# Reshaping a Nanobody Against a YlxR Family Protein, Edit by Edit

## The starting design and how it sits

The target is a YlxR family protein from Arcanobacterium; the binder is a nanobody, a single antibody domain that makes most of its contacts through three loops, CDR1 to CDR3. Positions are counted sequentially along each chain, not by an antibody numbering scheme.

Target sequence: MCSSQCAPTREPVRTCVGCREKSTQRALIRLKLVAGQVMADNEGAIPGRGAWIHPVSSCYDIAQKRHAFARAFKTQSADTRAYAHWLNERGSQASTSHEGG

Starting nanobody: QVQLQESGGGLVQAGGSLRLSCAVSGISSLPNIMYWYRQAPGKQRELVAIIRKDGKPLYADSAKGRFTISRDNTKNTVYLQMDNLKPEDTAVYYCNALREDYSYWGQGTQVTVSS

In silico complex, binder last:
């Protein structure tokens, strides 16, 4: 990441399916639907703009309440348990790097 | 030239508080979206908080309930009030701005929380 002396970096802007706010793509995570399960797409292998969300529990909760996952993938329902697990592991990993949180 | 300068970092005991500031120069008003990120040694830079022009905040789970992001549009400054600090909050904290599809970063300010 360049500091204060580098030219600014152009960044794509996406809308979070949870809070509905625009954010840089860097602040979001891309979602994919695999065998009926919503998953984080860390590698960006799927072409197109995709569905994006802030990788935080508050946006997950909002997206669940608004049925935004199913709507984003144009399906009747979407199993979000794999994504929820990934999100929880992400928070747990950050806490255990220094001490339990 | 848009420039971001963080300040307010330092050494603090666990349970203590710090207030970080991010002064933005080179523009007449703060960008619509302002961010705080942090990077601990050996870790990837991670989102801490976001604030929009309308003042609505969004927090990472590790910050929720302990940190408060705010903006002062008259001073072109964004703040991060950090309470109940823990050793795992030890990191370099970076201010980040999104303006017209371009991202601007500060140099960062070191926060060290001793146990």
């Amino acid at each position: 990441m360049c500091s204060s002396q580098c030219a600014p970096t152009r960044e794509p802007v996406r809308t979070c399916v949870g809070c509905r706010e625009k954010s840089t793509q860097r602040a979001l995570i891309r979602l994919k639907l695999v065998a009926g399960q919503v998953m984080a797409d860390n590698e960006g292998a799927i072409p197109g703009r995709g569905a994006w969300i802030h990788p935080v529990s508050s946006c997950y909760d909002i997206a669940q309440k608004r049925h935004a996952f199913a709507r984003a993938f144009k399906t009747q329902s979407a199993d979000t348990r794999a994504y929820a697990h990934w999100l929880n592991e992400r928070g747990s990993q950050a806490s255990t790097s220094h001490e339990g949180g | 030239q848009v420039q971001l300068q963080e300040s307010g970092g330092g050494l603090v005991q666990a349970g203590g508080s710090l207030r970080l500031s991010c002064a933005v120069s080179g523009i007449s008003s703060l960008p619509n979206i302002m961010y705080w990120y942090r990077q601990a040694p050996g870790k990837q830079r991670e989102l801490v908080a976001i604030i929009r022009k309308d003042g609505k905040p969004l927090y990472a789970d590790s910050a929720k309930g302990r940190f408060t992001i705010s903006r002062d549009n008259t001073k072109n400054t964004v703040y991060l009030q950090m309470d109940n600090l823990k050793p795992e909050d030890t990191a370099v904290y970076y201010c980040n701005a999104l303006r017209e599809d371009y991202s601007y970063w500060g140099q960062g300010t070191q926060v060290t929380v001793s146990s």

The structures and outcomes below all come from a computational model, and no experiment has confirmed them.

In the modelled complex, CDR3 lies along the target's P8–E11 loop. The binder's Y102 rests against P8, T9 and R10, and Y104 against P8. D101 and S103 pair backbone to backbone with E11 and T9, while S103 also hydrogen-bonds to E11 through its side chain. L98 sits against V13. From CDR1, Y35 hydrogen-bonds to S23. From CDR2, R52 forms a salt bridge with E21, I50 meets H54, and L58 covers H54 and C59. At the edges, D61 hydrogen-bonds to S57 and Q107 to S4.

Each trial below is compared with the template, the best design so far.

## Trial 1: Y to H at position 102

Binding to the target after Y to H at position 102 was predicted to be reduced, tentatively. The template's Y102, in CDR3, lay against P8, T9 and R10. The model could not place H102 reliably, so its own contacts are unknown. Histidine's ring is smaller and more polar, and probably covers this patch less well. The template stayed as it was.

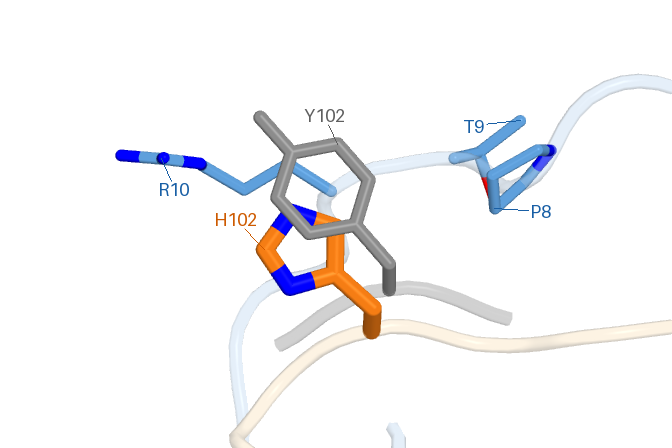
Y to H at position 102, with the old side chain in gray, the new one in orange and target residues P8, T9 and R10 in blue. Each close-up shows one of several predicted models, with close polar atoms joined by dashes; a bond that most other predictions lack is treated as absent in the text.

## Trial 2: Y to F at position 35, R to K at position 52, Y to H at position 104

Grafting these three edits onto the template was predicted to loosen its grip on the target by a wide margin. Y35 had hydrogen-bonded to S23, R52 had paired with E21, and Y104 had rested on P8. Phenylalanine lacks the hydroxyl that tyrosine offers S23, which may have contributed, but lysine keeps the positive charge at 52. With no dependable placement for the new residues, the loss cannot be divided among them. The template was kept.

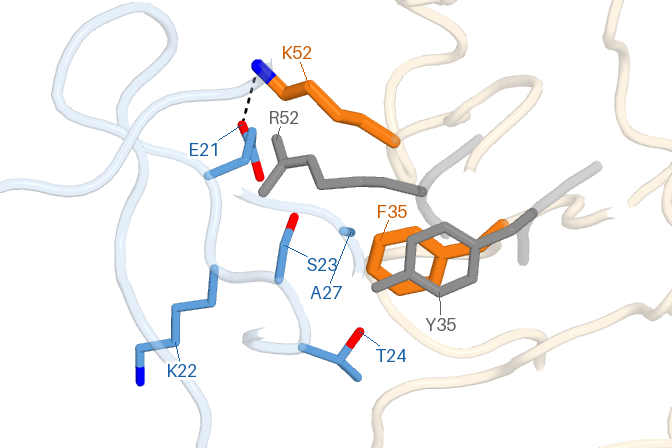
Y to F at position 35 and R to K at position 52, near target residues E21, K22, S23, T24 and A27.

## Trial 3: Y to K at position 102

Y to K at position 102, within the binding region of the binder, was predicted to disfavor binding strongly. The aromatic ring that covered P8, T9 and R10 was gone, replaced by a flexible, positively charged chain whose position the model left uncertain. Placing that charge near the target's own R10 was probably unfavorable. The template did not change.

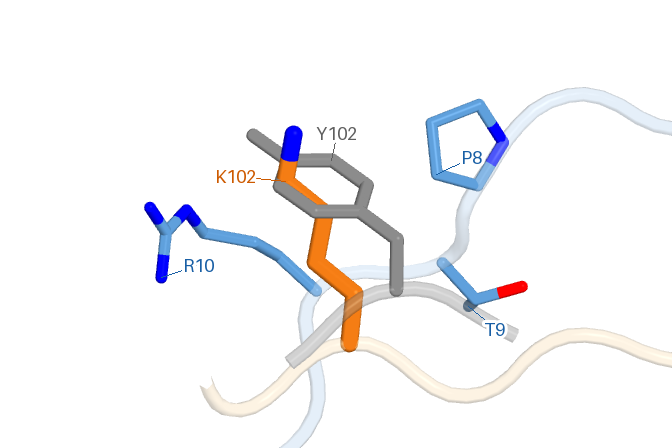
Y to K at position 102, near target residues P8, T9 and R10.

## Trial 4: R to P at position 52, Y to W at position 102, S to T at position 103

In simulations of the complex with the target, the variant carrying these three edits was predicted to bind far less favorably than the template. Proline cannot supply the charge that R52 used to pair with E21, a likely part of the loss. W102 is still a large aromatic residue, and T103 keeps a hydroxyl, but neither was placed with confidence. The trial does not show which edit did the damage, and the template carried on unaltered.

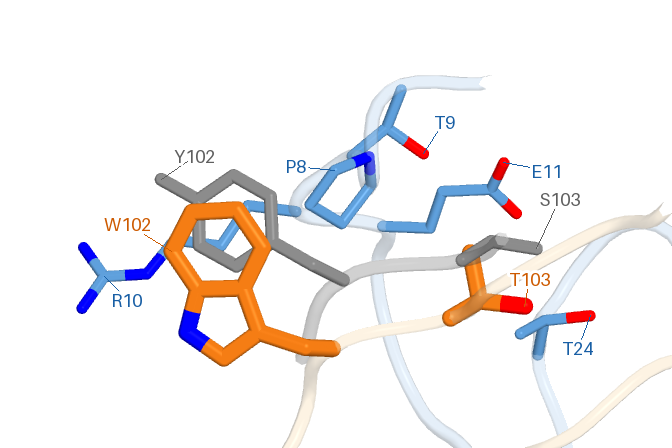
Y to W at position 102 and S to T at position 103, near target residues P8, T9, R10, E11 and T24.

## Trial 5: Y to S at position 35, L to W at position 58, S to Y at position 103

Binding to the target after these three edits was predicted to be much reduced, tentatively. All three positions had been in contact: Y35 with S23, L58 with H54 and C59, and S103 with T9 and E11. The edits shrank one side chain and greatly enlarged two, and such changes in size may not suit a closely fitted surface. The new contacts could not be read, nor the effects separated. The template remained in place.

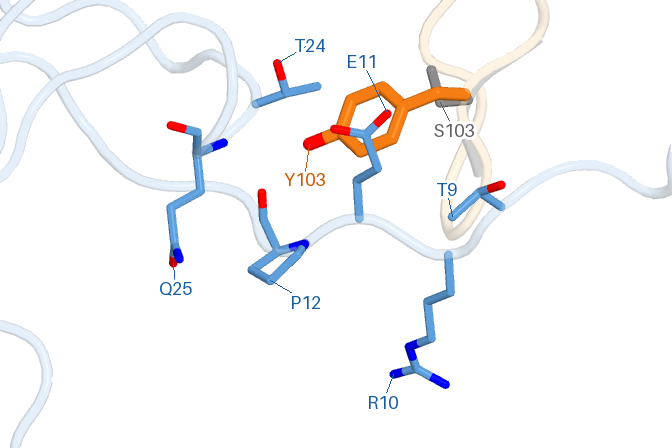
S to Y at position 103, laid onto the earlier design's pose, near target residues T9, R10, E11, P12, T24 and Q25.

## Trial 6: L to F at position 58

Grafting L to F at position 58 onto the template was predicted to loosen its grip on the target severely. L58, in CDR2, had covered H54 and C59. Phenylalanine is also nonpolar, so greasiness alone does not account for the result; its bulkier ring may not fit where leucine did. No trustworthy position for F58 was available to test that idea. The template was retained.

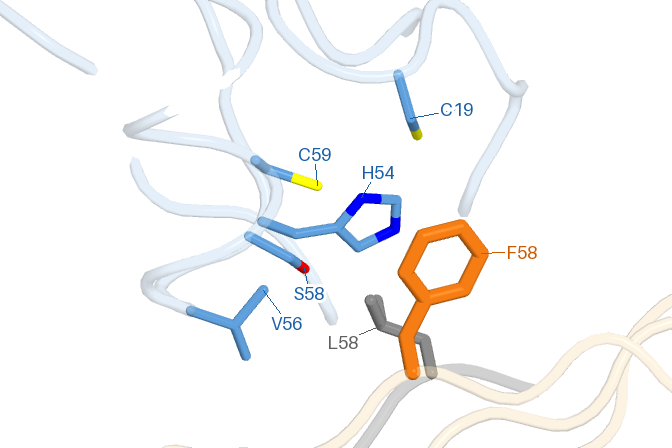
L to F at position 58, near target residues C19, H54, V56, S58 and C59.

## Trial 7: R to K at position 52, L to Q at position 58, D to Y at position 101

These three edits within the binding region of the binder were predicted to disfavor binding to the target strongly. Glutamine put a polar group where L58 had met H54 and C59, a plausible cost. Lysine preserved the charge facing E21. D101 had bonded to E11 through its backbone, which tyrosine also possesses, but the model did not settle on a pose for the new residues. Blame cannot be assigned, and the template stood.

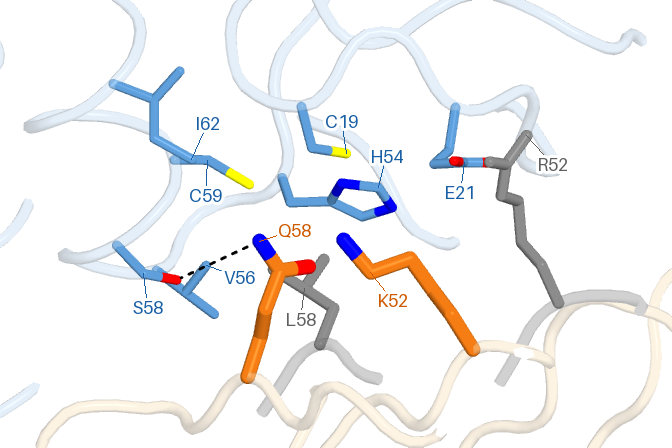
R to K at position 52 and L to Q at position 58, near target residues C19, E21, H54, V56, S58, C59 and I62.

## Trial 8: D to K at position 54

In simulations of the complex with the target, the D to K variant at position 54 was predicted to bind more favorably than the template. This CDR2 residue had no steady target contact before or after the edit, although its charge reversed. The pose shifted, bringing the binder's Y37 against R26 and giving Q107 a side-chain hydrogen bond to the backbone of S4. Those gains accompany the result, but nothing K54 touches explains it. The edit was carried forward in a new template.

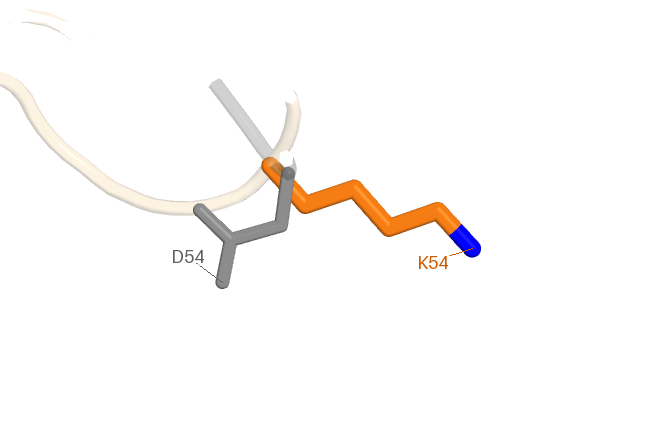
D to K at position 54, with no target residue close enough to be drawn.

## Trial 9: L to R at position 98

Binding to the target after L to R at position 98 was predicted to be greatly reduced, tentatively. In the new template, L98 in CDR3 lay against V13 and T24. Arginine brings a long, charged side chain to a spot where leucine had met nonpolar V13, probably a poor exchange. R98 itself had no reliable placement. The D54K template was kept.

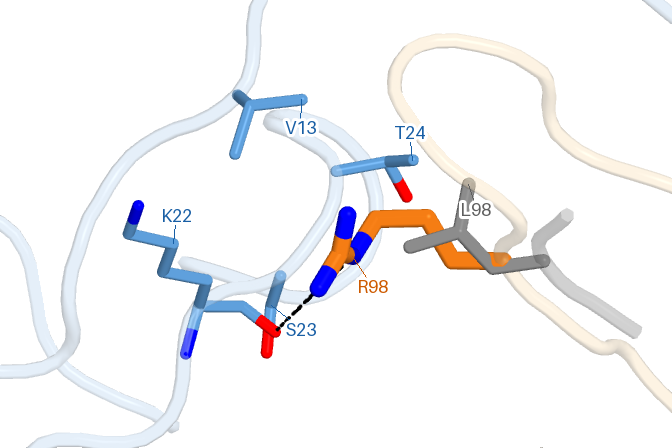
L to R at position 98, near target residues V13, K22, S23 and T24.

## Trial 10: I to F at position 50, D to E at position 101, S to T at position 103

Grafting these three edits onto the template was predicted to loosen its grip on the target by a large margin. Yet the modelled contacts looked rich. F50 reached C19 as well as H54; E101 kept its backbone bond to E11 and added a salt bridge with R10; T103 kept its bonds to T9 and E11. Elsewhere the pose shifted, and Y35 lost its bond to T24's backbone, Y37 its contact with R26, and L58 its contact with H54. These losses may matter, but the contacts do not settle the question. The template was unchanged.

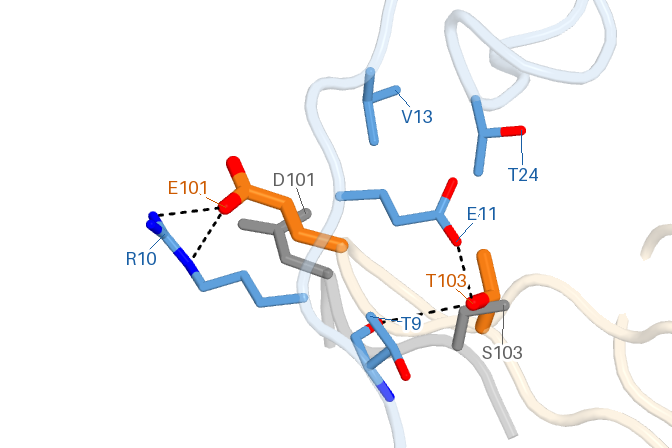
D to E at position 101 and S to T at position 103, near target residues T9, R10, E11, V13 and T24.

## Trial 11: Y to E at position 102, S to K at position 103, Y to F at position 104

These three edits within the binding region of the binder were predicted to disfavor binding to the target strongly. They altered the whole stretch facing P8–E11. Glutamate replaced the aromatic ring at 102, lysine replaced the small hydroxyl side chain at 103, and phenylalanine kept the ring at 104 without its hydroxyl. Losing the ring at 102 probably hurt, though the three effects cannot be separated and the new poses were unclear. The template stayed put.

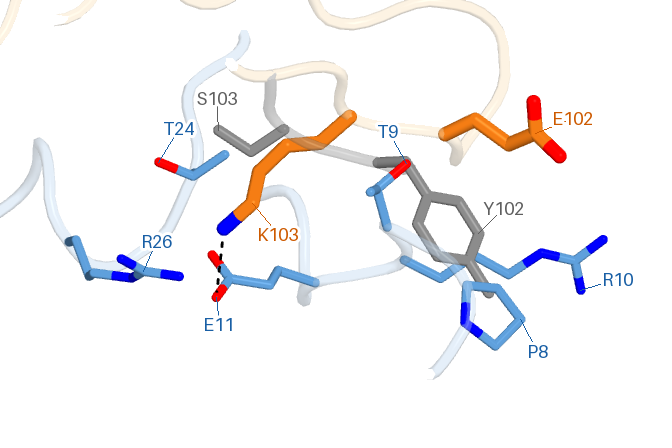
Y to E at position 102 and S to K at position 103, near target residues P8, T9, R10, E11, T24 and R26.

## Trial 12: Y to K at position 35, L to Y at position 98, Y to D at position 102

In simulations of the complex with the target, the variant with these three edits was predicted to bind far less favorably than the template. Y35 had touched T24 and A27 and bonded to T24's backbone, L98 had met V13 and T24, and Y102 had covered P8, T9 and R10. Two aromatic residues gave way to charged ones, which likely weakened that coverage. The individual shares are unknown, as are the new contacts. The template was not replaced.

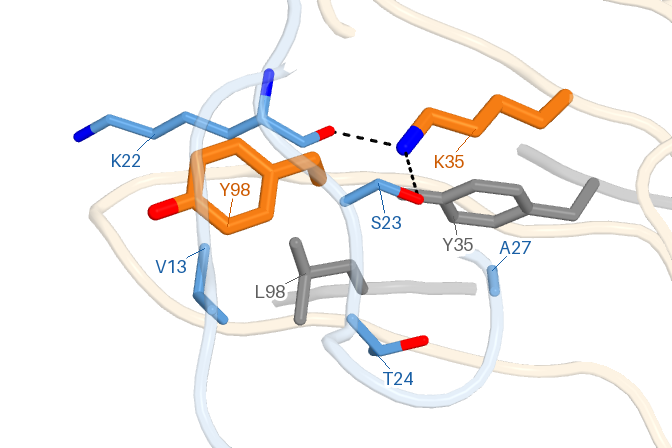
Y to K at position 35 and L to Y at position 98, near target residues V13, K22, S23, T24 and A27.

## Trial 13: R to K at position 52, Y to R at position 59, S to T at position 103

Binding to the target after these three edits was predicted to be essentially unchanged, tentatively. K52 stayed beside E21 and formed a salt bridge with it, as its positive charge allows. R59, like Y59, only grazed V56. T103 kept the contacts of S103 and added a side-chain bond to T9's backbone, while Q107 lost its bond to S4. These small gains and losses may have offset one another. The template was kept.

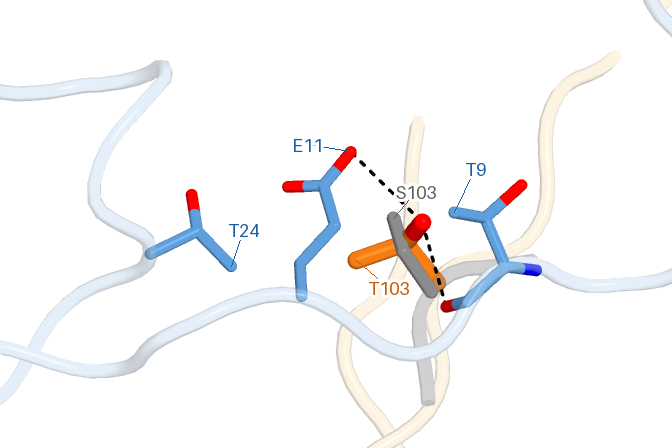
S to T at position 103, near target residues T9, E11 and T24.

## Trial 14: Y to H at position 59, E to G at position 100, D to E at position 101

Grafting these three edits onto the template was predicted to improve its grip on the target. The contacts changed little: H59 still brushed V56, G100 came lightly against V13 where E100 had no steady contact, and E101 kept the backbone bond to E11. They do not explain the gain, and the trial cannot say which edit supplied it. All three joined D54K in the new template.

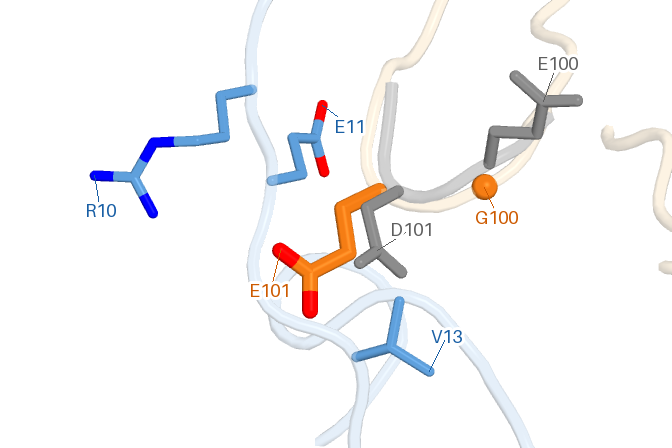
E to G at position 100 and D to E at position 101, near target residues R10, E11 and V13.

## Trial 15: I to L at position 33

I to L at position 33, within the binding region of the binder, was predicted to disfavor binding to the target. I33, in CDR1, had made only a glancing contact with K22; L33 kept it and added another with S23. The two side chains are equally greasy and differ only in shape, so the contacts offer no clear reason for the loss. The template was left alone.

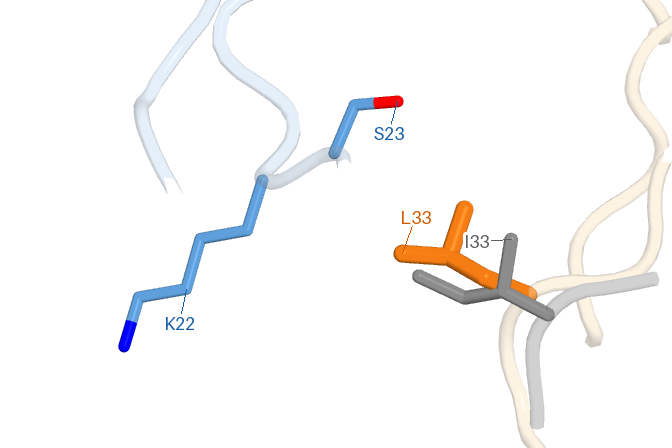
I to L at position 33, near target residues K22 and S23.

## Trial 16: I to M at position 33, I to F at position 50, L to G at position 58

In simulations of the complex with the target, the variant with these three edits was predicted to bind more favorably than the template. M33 came to rest on E21. F50 met H54, V56 and C59, where I50 had reached only H54, while G58 kept just light contact with V56 and S58. Glycine's small size may have made room for the larger ring. The pose also shifted: N32 gained a hydrogen bond to E21 and L98 a contact with S23, while Y35 moved off T24 and D61 lost its hold on S57. The gain belongs to the set, and all three edits entered the template.

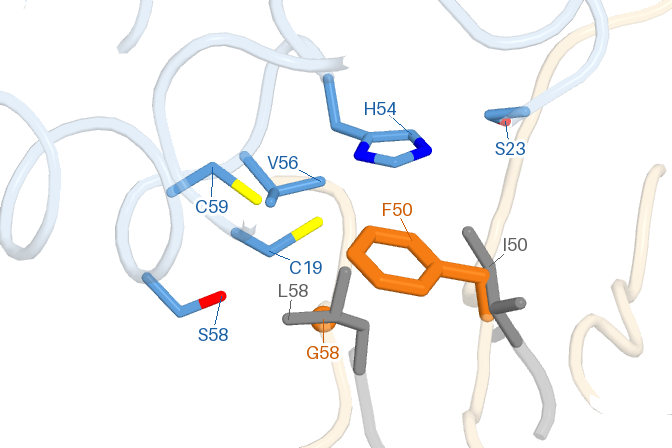
I to F at position 50 and L to G at position 58, near target residues C19, S23, H54, V56, S58 and C59.

## Trial 17: S to T at position 103

Binding to the target after S to T at position 103 was predicted to be about unchanged, tentatively. T103 retained the backbone pairing with T9 and the contacts with E11, and added a side-chain hydrogen bond to T9's backbone. Since threonine keeps serine's hydroxyl and adds only a methyl group, a small effect is reasonable. S103 stayed in the template.

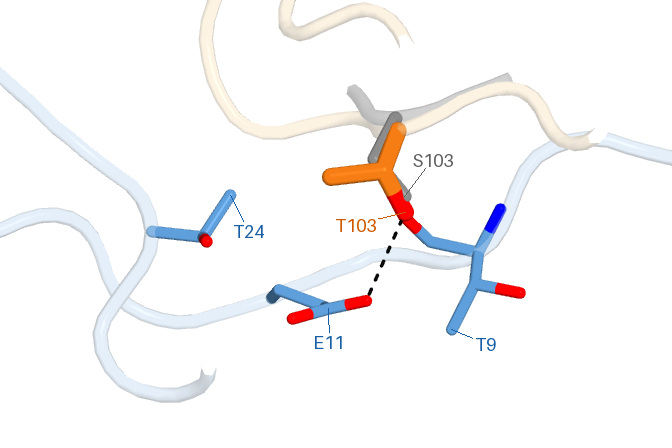
S to T at position 103, near target residues T9, E11 and T24.

## The final design

The best design overall was the template from trial 16, carrying I33M, I50F, D54K, L58G, Y59H, E100G and D101E. It was predicted to bind far better than the starting nanobody.

Final nanobody: QVQLQESGGGLVQAGGSLRLSCAVSGISSLPNMMYWYRQAPGKQRELVAFIRKKGKPGHADSAKGRFTISRDNTKNTVYLQMDNLKPEDTAVYYCNALRGEYSYWGQGTQVTVSS

In its modelled interface, E101 forms a salt bridge with R10 while keeping its backbone bond to E11. Y35 hydrogen-bonds to S23 and to T24's backbone, and F50 covers H54, V56 and C59.

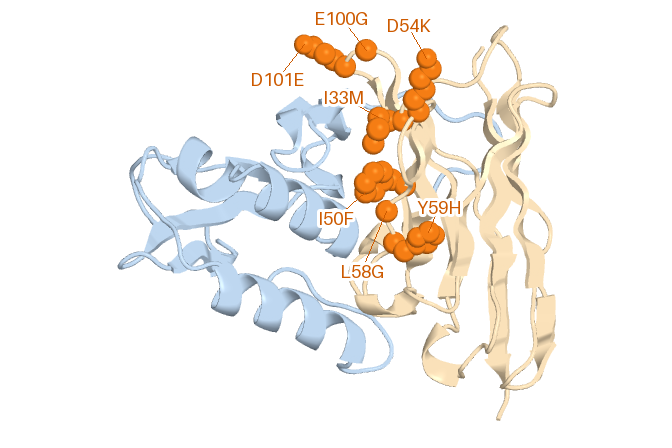
The whole final complex, with the target in pale blue, the binder in pale orange and the side chains that differ from the start as orange spheres.

## What this target wants from a binder

Against the P8–R10 surface, the predictions favor a tyrosine at 102. Histidine and lysine each lowered the outcome alone, and tryptophan, glutamate and aspartate appeared only in losing sets. At 103, beside T9 and E11, a small hydroxyl side chain is favored, with serine and threonine nearly equivalent. At 98, facing V13, leucine is favored and arginine is best avoided.

Position 101 can keep its backbone bond to E11 with either acid. Glutamate can also reach R10, but it appeared in both a losing and a winning set. At 52, a positive charge suits E21; lysine was tolerated in one set, though it also appeared in two losing ones. Tyrosines at 35 and 104 are the safer choice, since their replacements occurred only in losing sets.

Around H54 and C59, positions 50 and 58 are best considered together. Phenylalanine at 58 alone was strongly disfavored, while phenylalanine at 50 with glycine at 58 and methionine at 33 was favored as a set. Leucine at 33 was disfavored. Finally, lysine at 54 was favored without touching the target, a reminder that contacts alone do not explain every prediction.